A minibinder against an Actinomycetota heme-binding protein

We start with a 68-residue minibinder that lays two helices against a largely helical surface of its target, a heme-binding protein from Actinomycetota.

Here is the target: MEIDLALALDMVEAAKRKAVEIGVPMSIAVLDAGANLLAFNRMDGAELAGPNLAVDKAYTSVTNRIATGELRERIAPDGDLPGMNANGSGRYIAFAGGIPCWDGDSVVGAIGVSGGSWDDDQVCALAAIDVFSKACN

And here is the starting design: QKKKASDKVLQSIARLAVRGFERSGGLPEKSIPAELAARIVLENAADVEETLKKMTPKQRRVLLLYRR

Predicted starting complex, target first:
């Protein structure tokens, strides 16, 4: 499948609702399979670095087919991707908030969320993935 | 119309449940991300027992900690 604008907006809305529930304003981005920006929202009061980080977390996830919260061990000196975070013109993010959208063996897009702690960003990103998972198949 | 997630999606979310659980120091009540990830896997599996068979032992253990 492809993520269309309607699904991307539903994913952003789910992440925003979770952000309101936990009390942390977020920046939220959904990218398609080609890493094109489909939808983006910055909640009022979200931290200033958030918009770029949200997009770059989604970018990292769609282009590398991995959640950004899983990258720490892999980029360590004894991991299988040492130094990966220096590639991609510095856009690759190795902390939570980015999750790819899998449809079978294909990554068809990604969510990126930034504005809080590791846990906060991950929880909001998972809320968007729940929406994607229910729409997929 | 099927509304259940694919095995690849569920496996990726299960890895995130393990990651959240490990970040909590193995204290399941202290990881909201682990609980949400586990709930998503369990609610979106078409067949929970078949899905659990495809998980690693650690993933299975963590998912079962959040089953109610």

Every structure and binding effect we discuss is computed, not measured.

On the binder's first helix, V9 touches target W102, L16 rests against target A67, E70 and I99, and R15 forms a salt bridge with E70. Farther along, R19 and R23 meet target W118. On the second helix, L36, A37 and I40 gather around target L126, while R39 and N44 make polar contacts with target D130.

Our first design combines I32K and L36F, and the pair is predicted to enhance affinity. Both sit on the second helix. The lysine only grazes target V123, where isoleucine had rested. The phenylalanine keeps leucine's contacts with target V123 and L126 and also reaches K18 and A127. A broader ring plausibly covers this mostly nonpolar patch better, although we cannot divide the credit. We carry both forward.

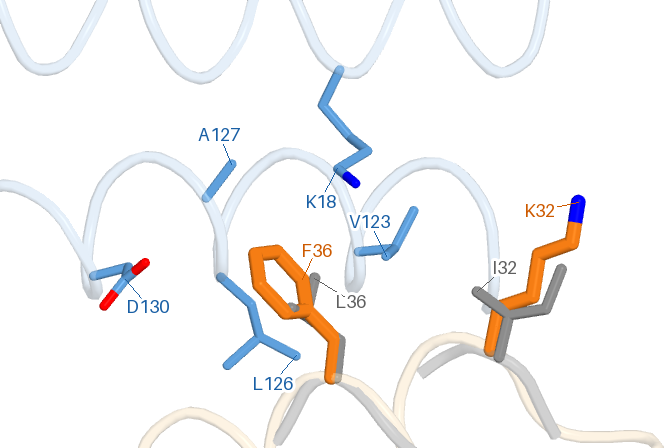
L36F and I32K near target K18, V123, L126 and A127, with old side chains gray, new ones orange and target residues blue. Each close-up shows one of several predicted models, with close polar atoms joined by dashes; the discussion ignores those that don't recur across predictions.

If we now make R19I, the binder is expected to bind better. On the first helix, the arginine had a hydrogen bond to the backbone of target G69 and a salt bridge with E73. Isoleucine gives up both, stays against target W118 and adds contact with E70. Compact nonpolar packing may be worth more here than polar bonds that compete with water. We keep R19I.

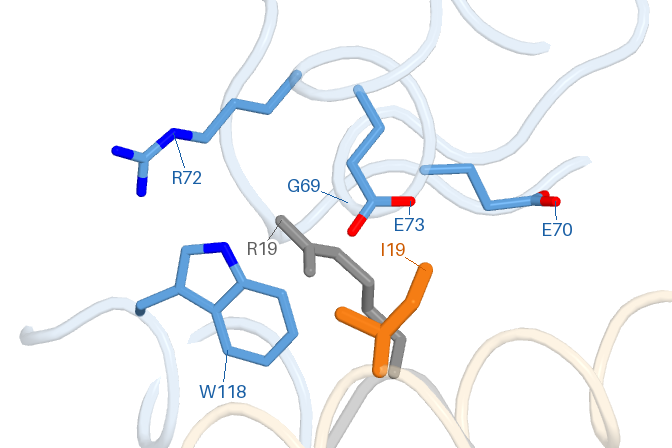
R19I beside target G69, E70, E73 and W118.

Following K4Y and L16K, the target is predicted to be bound far more weakly than by the best design so far. Binder K4 was a loop residue just brushing target N137, whereas L16 nestled against target A67, E70 and I99. Burying a positive charge there could be costly, but the variant cannot be placed reliably, and either substitution might contribute. We drop both.

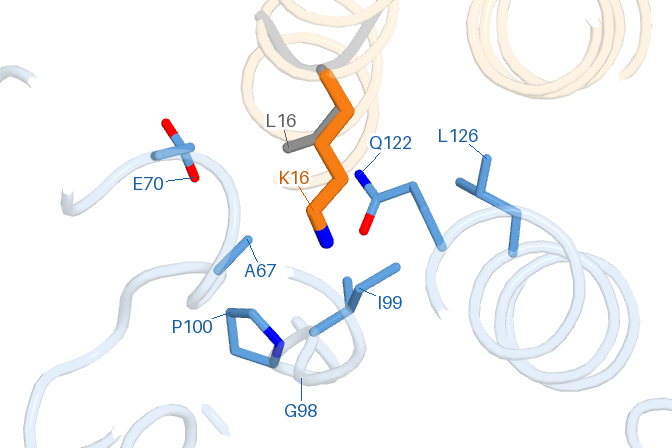
L16K laid onto the earlier design's pose, near target A67, E70, I99 and Q122.

The next design carries K3S and R23H, and it is modelled as neither stronger nor weaker. Serine loses the binder loop's hold on target N137, including a backbone hydrogen bond. Histidine stays against target W118 and removes a positive charge near target R72. These effects may cancel or simply be small, and neither substitution is kept.

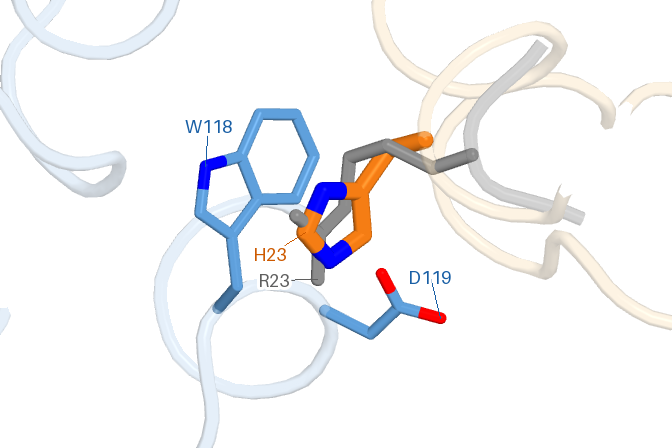
R23H with target W118 and D119.

With L16F, predicted binding falls far behind that of the best design so far. Phenylalanine touches the same target residues as leucine, A67, E70 and I99, so the contacts do not explain the loss. Perhaps the rigid ring fits this space poorly. Leucine stays.

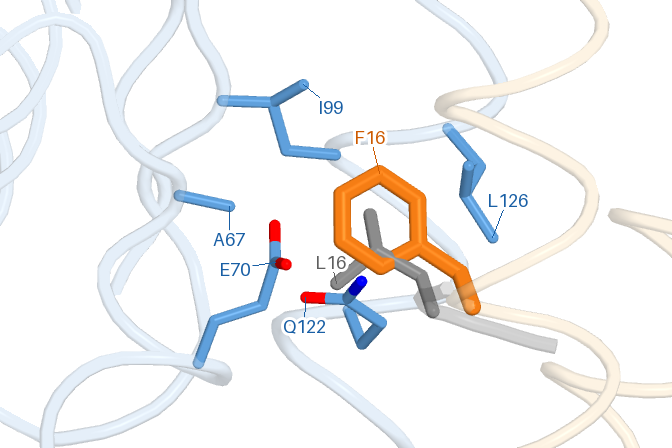
L16F among target A67, E70, I99, Q122 and L126.

Together, P33S and I40R are computed to be affinity-neutral. Where proline leaned on target D119 and Q122, serine makes hydrogen bonds to both. Arginine gains a salt bridge with target D130 but loses isoleucine's contact with L126, and binder I19 parts from target W118. The new polar bonds seem only to offset the lost packing, so we keep neither substitution.

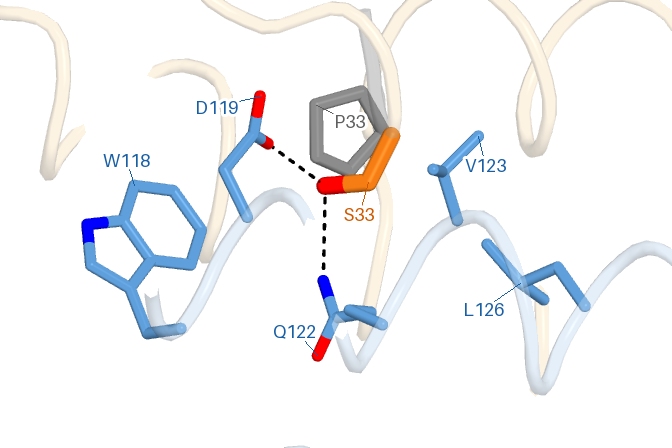
P33S near target D119, Q122 and V123.

If we make L16Q, the binder is expected to bind about equally well. Glutamine trades leucine's contacts for hydrogen bonds to target E70 and Q122 and contact with L126. Apparently this position accepts a polar side chain of roughly leucine's size when it finds partners. We stay with leucine.

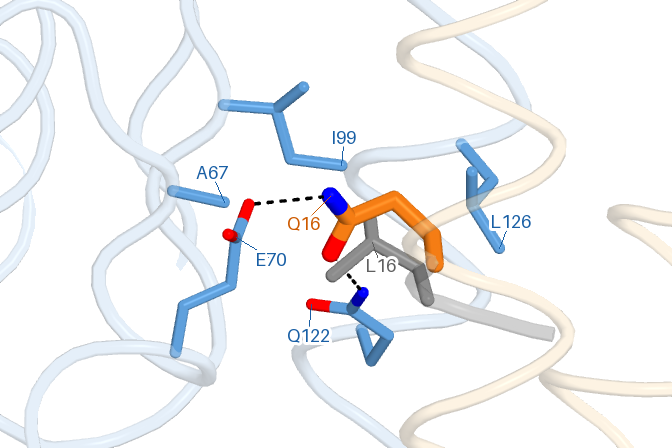
L16Q with target E70, I99, Q122 and L126.

After K3E, the target is predicted to be bound about as well as before. The binder loop loses its backbone hydrogen bond to target N137 and now hardly reaches that residue, which suggests this attachment contributes little. K3 remains.

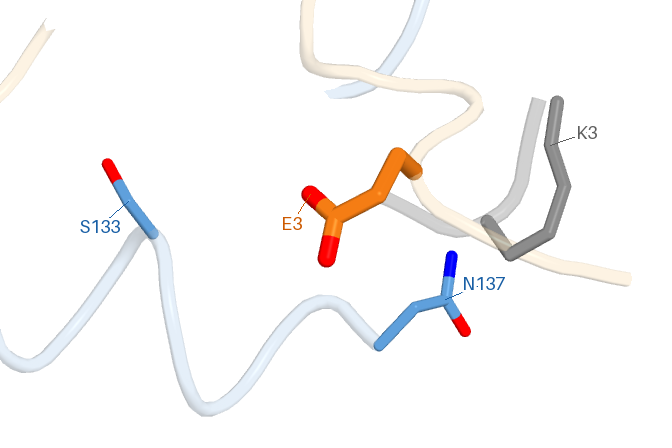
K3E near target S133 and N137.

Built from the best design so far, the R23E variant is modelled as the weaker binder. Glutamate turns a like-charge encounter with target R72 into a salt bridge and still touches W118, which sounds favorable. However, binder I19 loses its contact with that tryptophan, and this may be part of the cost. We keep arginine.

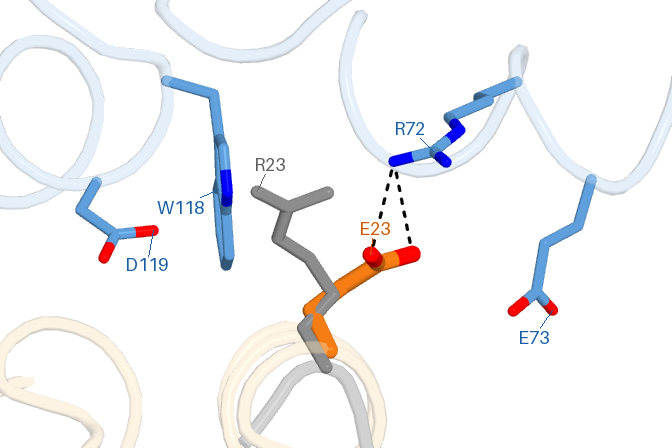
R23E beside target R72, E73, W118 and D119.

With V9F and G20A, predicted binding far surpasses that of the best design so far. Valine touched target W102, and phenylalanine extends to I129 and S133 as well. Farther along the first helix, alanine sets a methyl group against target W118, where glycine had no lasting contact. Alanine also generally stabilizes a helix relative to glycine. Meanwhile, binder S6 gains a hydrogen bond to the backbone of target G104. Either substitution could be filling unused space, and both go forward.

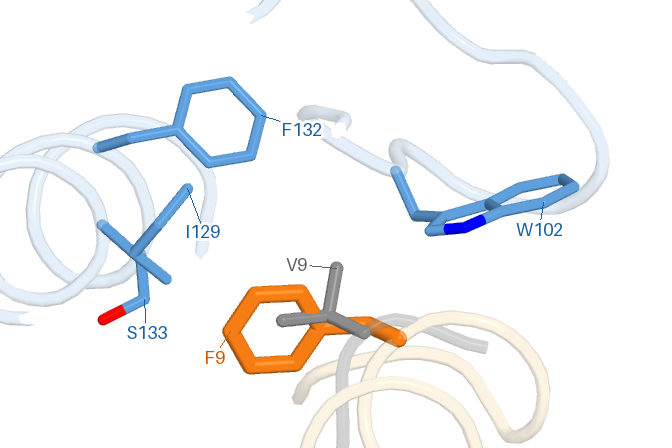
V9F among target W102, I129, F132 and S133.

On this new background, R23F is predicted to reduce affinity. The ring meets target W118, as arginine did, but binder L16 loses target E70, binder F36 loses target K18, and binder E22 comes near the like charge of target E73. Pairing the aromatic rings seems to unsettle other contacts, and we leave it behind.

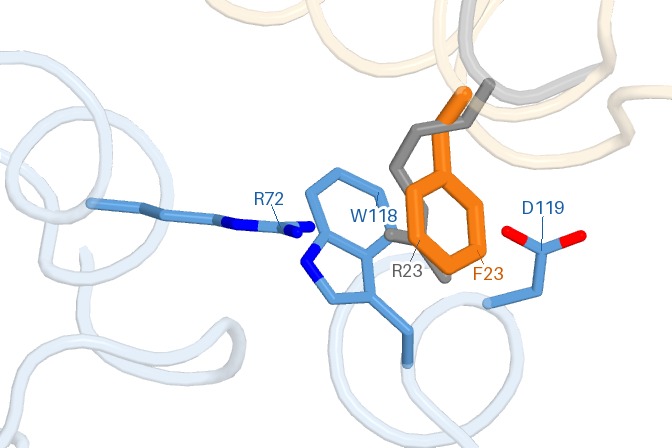
R23F with target R72, W118 and D119.

If we make F36N and I40R, the binder is expected to bind far worse. The original pair covered target L126 and its neighbors, and the variant has no dependable placement from which to read new contacts. Since I40R was tolerated alongside P33S, suspicion falls on losing the ring, or on making both positions polar at once. We discard both.

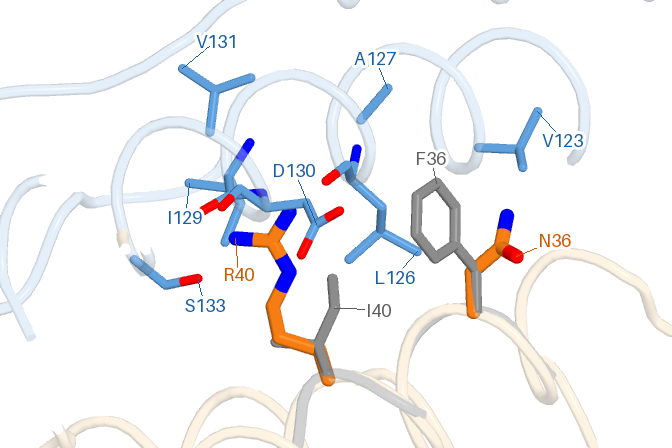
F36N and I40R laid onto the earlier design's pose, near target V123, L126, A127 and D130.

Following F9Y and K32L, the target is predicted to be held far less well. Tyrosine keeps the ring's contacts and adds a hydrogen bond to target S133, while binder N44 loses its own bond to that serine. Leucine, like lysine, only skims target I22 and V123. The added hydroxyl may compete for S133, but neither substitution is tested alone. Neither is kept.

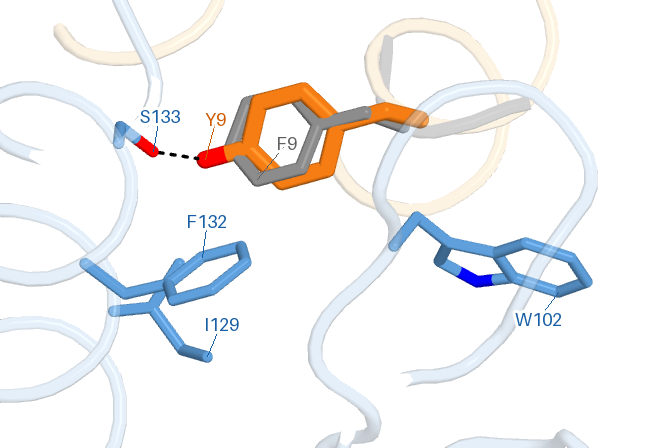
F9Y among target W102, I129, F132 and S133.

The design with L16E and F36M is computed to be about as strong as the best design so far. Glutamate loses target I99 and sits near the like charge of E70, but forms a hydrogen bond to Q122, as glutamine did. Methionine preserves the ring's contacts except for target D130, suggesting that another sizable nonpolar side chain can serve. We retain L16 and F36.

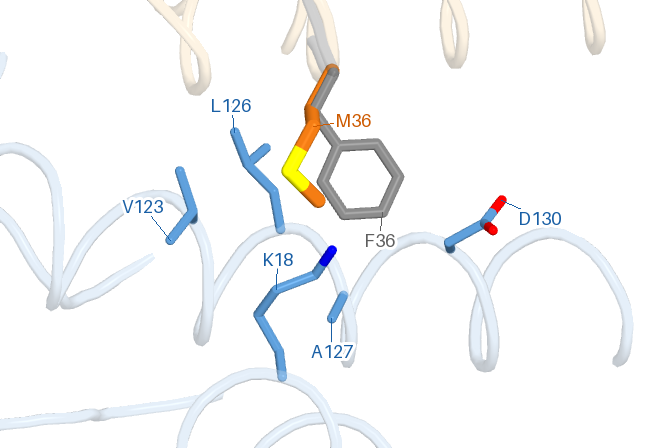
F36M against target K18, V123, L126 and A127.

Predicted binding by the R23Y variant trails that of the best design so far. As with phenylalanine, contact with target W118 persists, binder F36 loses target K18, and binder E22 approaches target E73. A large ring may again shift the fit, so arginine stays.

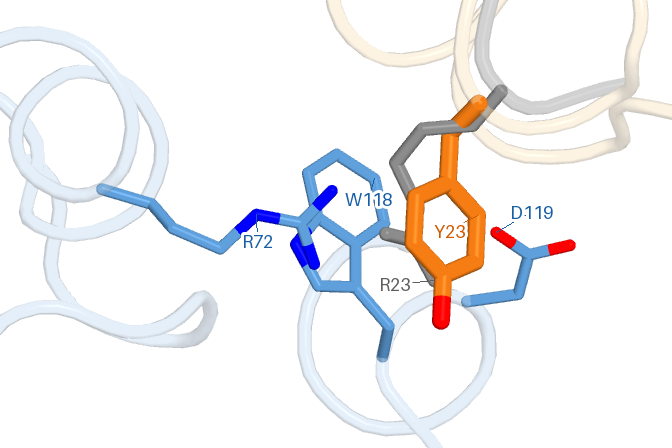
R23Y with target R72, W118 and D119.

The combination of K32Q and N44L is predicted to lower affinity. Position 32 remains at the fringe of the interface. On the same helix, asparagine had hydrogen bonds to target S133 and N137, which leucine cannot make with its side chain. That loss is the likelier cause, and we drop both substitutions.

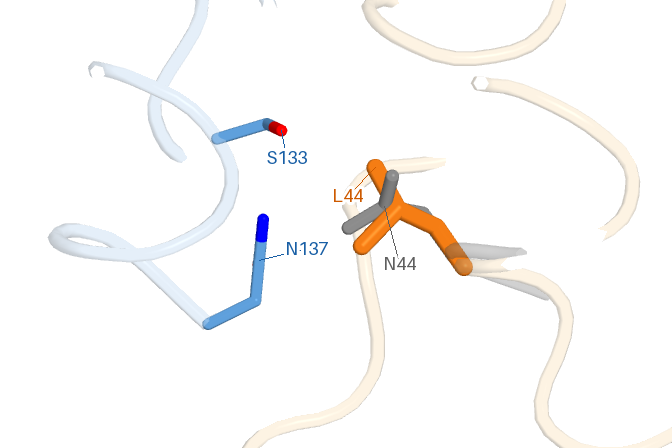
N44L near target S133 and N137.

If we make K4F and A20M, the binder is expected to bind worse. Position 4 scarcely reaches target N137 either way. Methionine extends beyond target W118 to D119 and Q122, but binder L16 loses target E70, and binder F36 loses target K18 and V123. The longer side chain may prop the surfaces apart, though it is not tested alone. We keep neither.

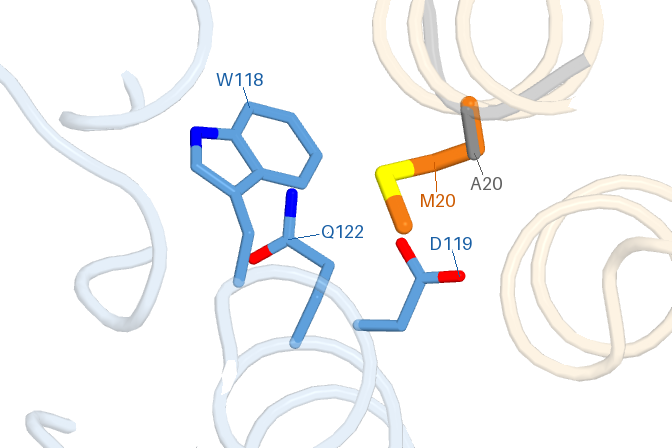
A20M beside target W118, D119 and Q122.

The best design overall therefore carries V9F, R19I, G20A, I32K and L36F. It has a confidently modelled interface and is predicted to bind far better than the starting design.

Here is its sequence: QKKKASDKFLQSIARLAVIAFERSGGLPEKSKPAEFAARIVLENAADVEETLKKMTPKQRRVLLLYRR

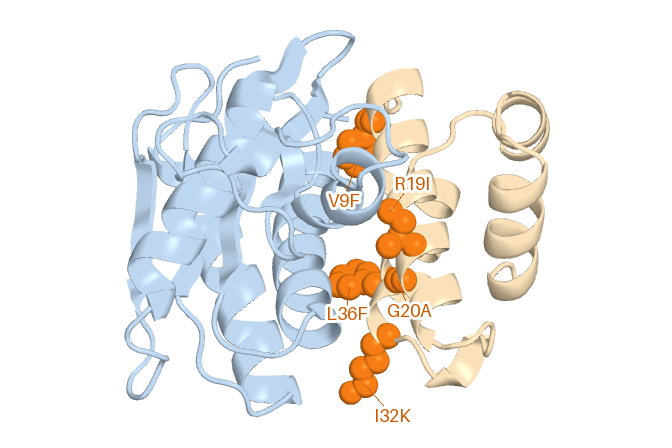
The final complex, with the target pale blue, the binder pale orange and the side chains that differ from the start as orange spheres.

So what does this target want? The predictions favor well-fitted nonpolar side chains on both binder helices: phenylalanine at 9 against target W102 and I129, isoleucine at 19 and a small alanine at 20 against target W118, and phenylalanine or perhaps methionine at 36 over target V123, L126 and A127. Binder position 16 suits leucine or a similarly sized residue that can bond to target Q122. Around this core, they favor arginine at binder position 23, with histidine apparently tolerated, and a hydrogen-bonding asparagine at 44.

The predictions argue against phenylalanine at binder position 16, and against glutamate, phenylalanine or tyrosine at 23. Less certainly, because these came in pairs, they disfavor lysine at 16, tyrosine at 9, bulk at 20 and a small polar residue at 36. An added hydrogen bond or salt bridge does not reliably improve predicted binding here, so we should judge each by what happens to the packing around it.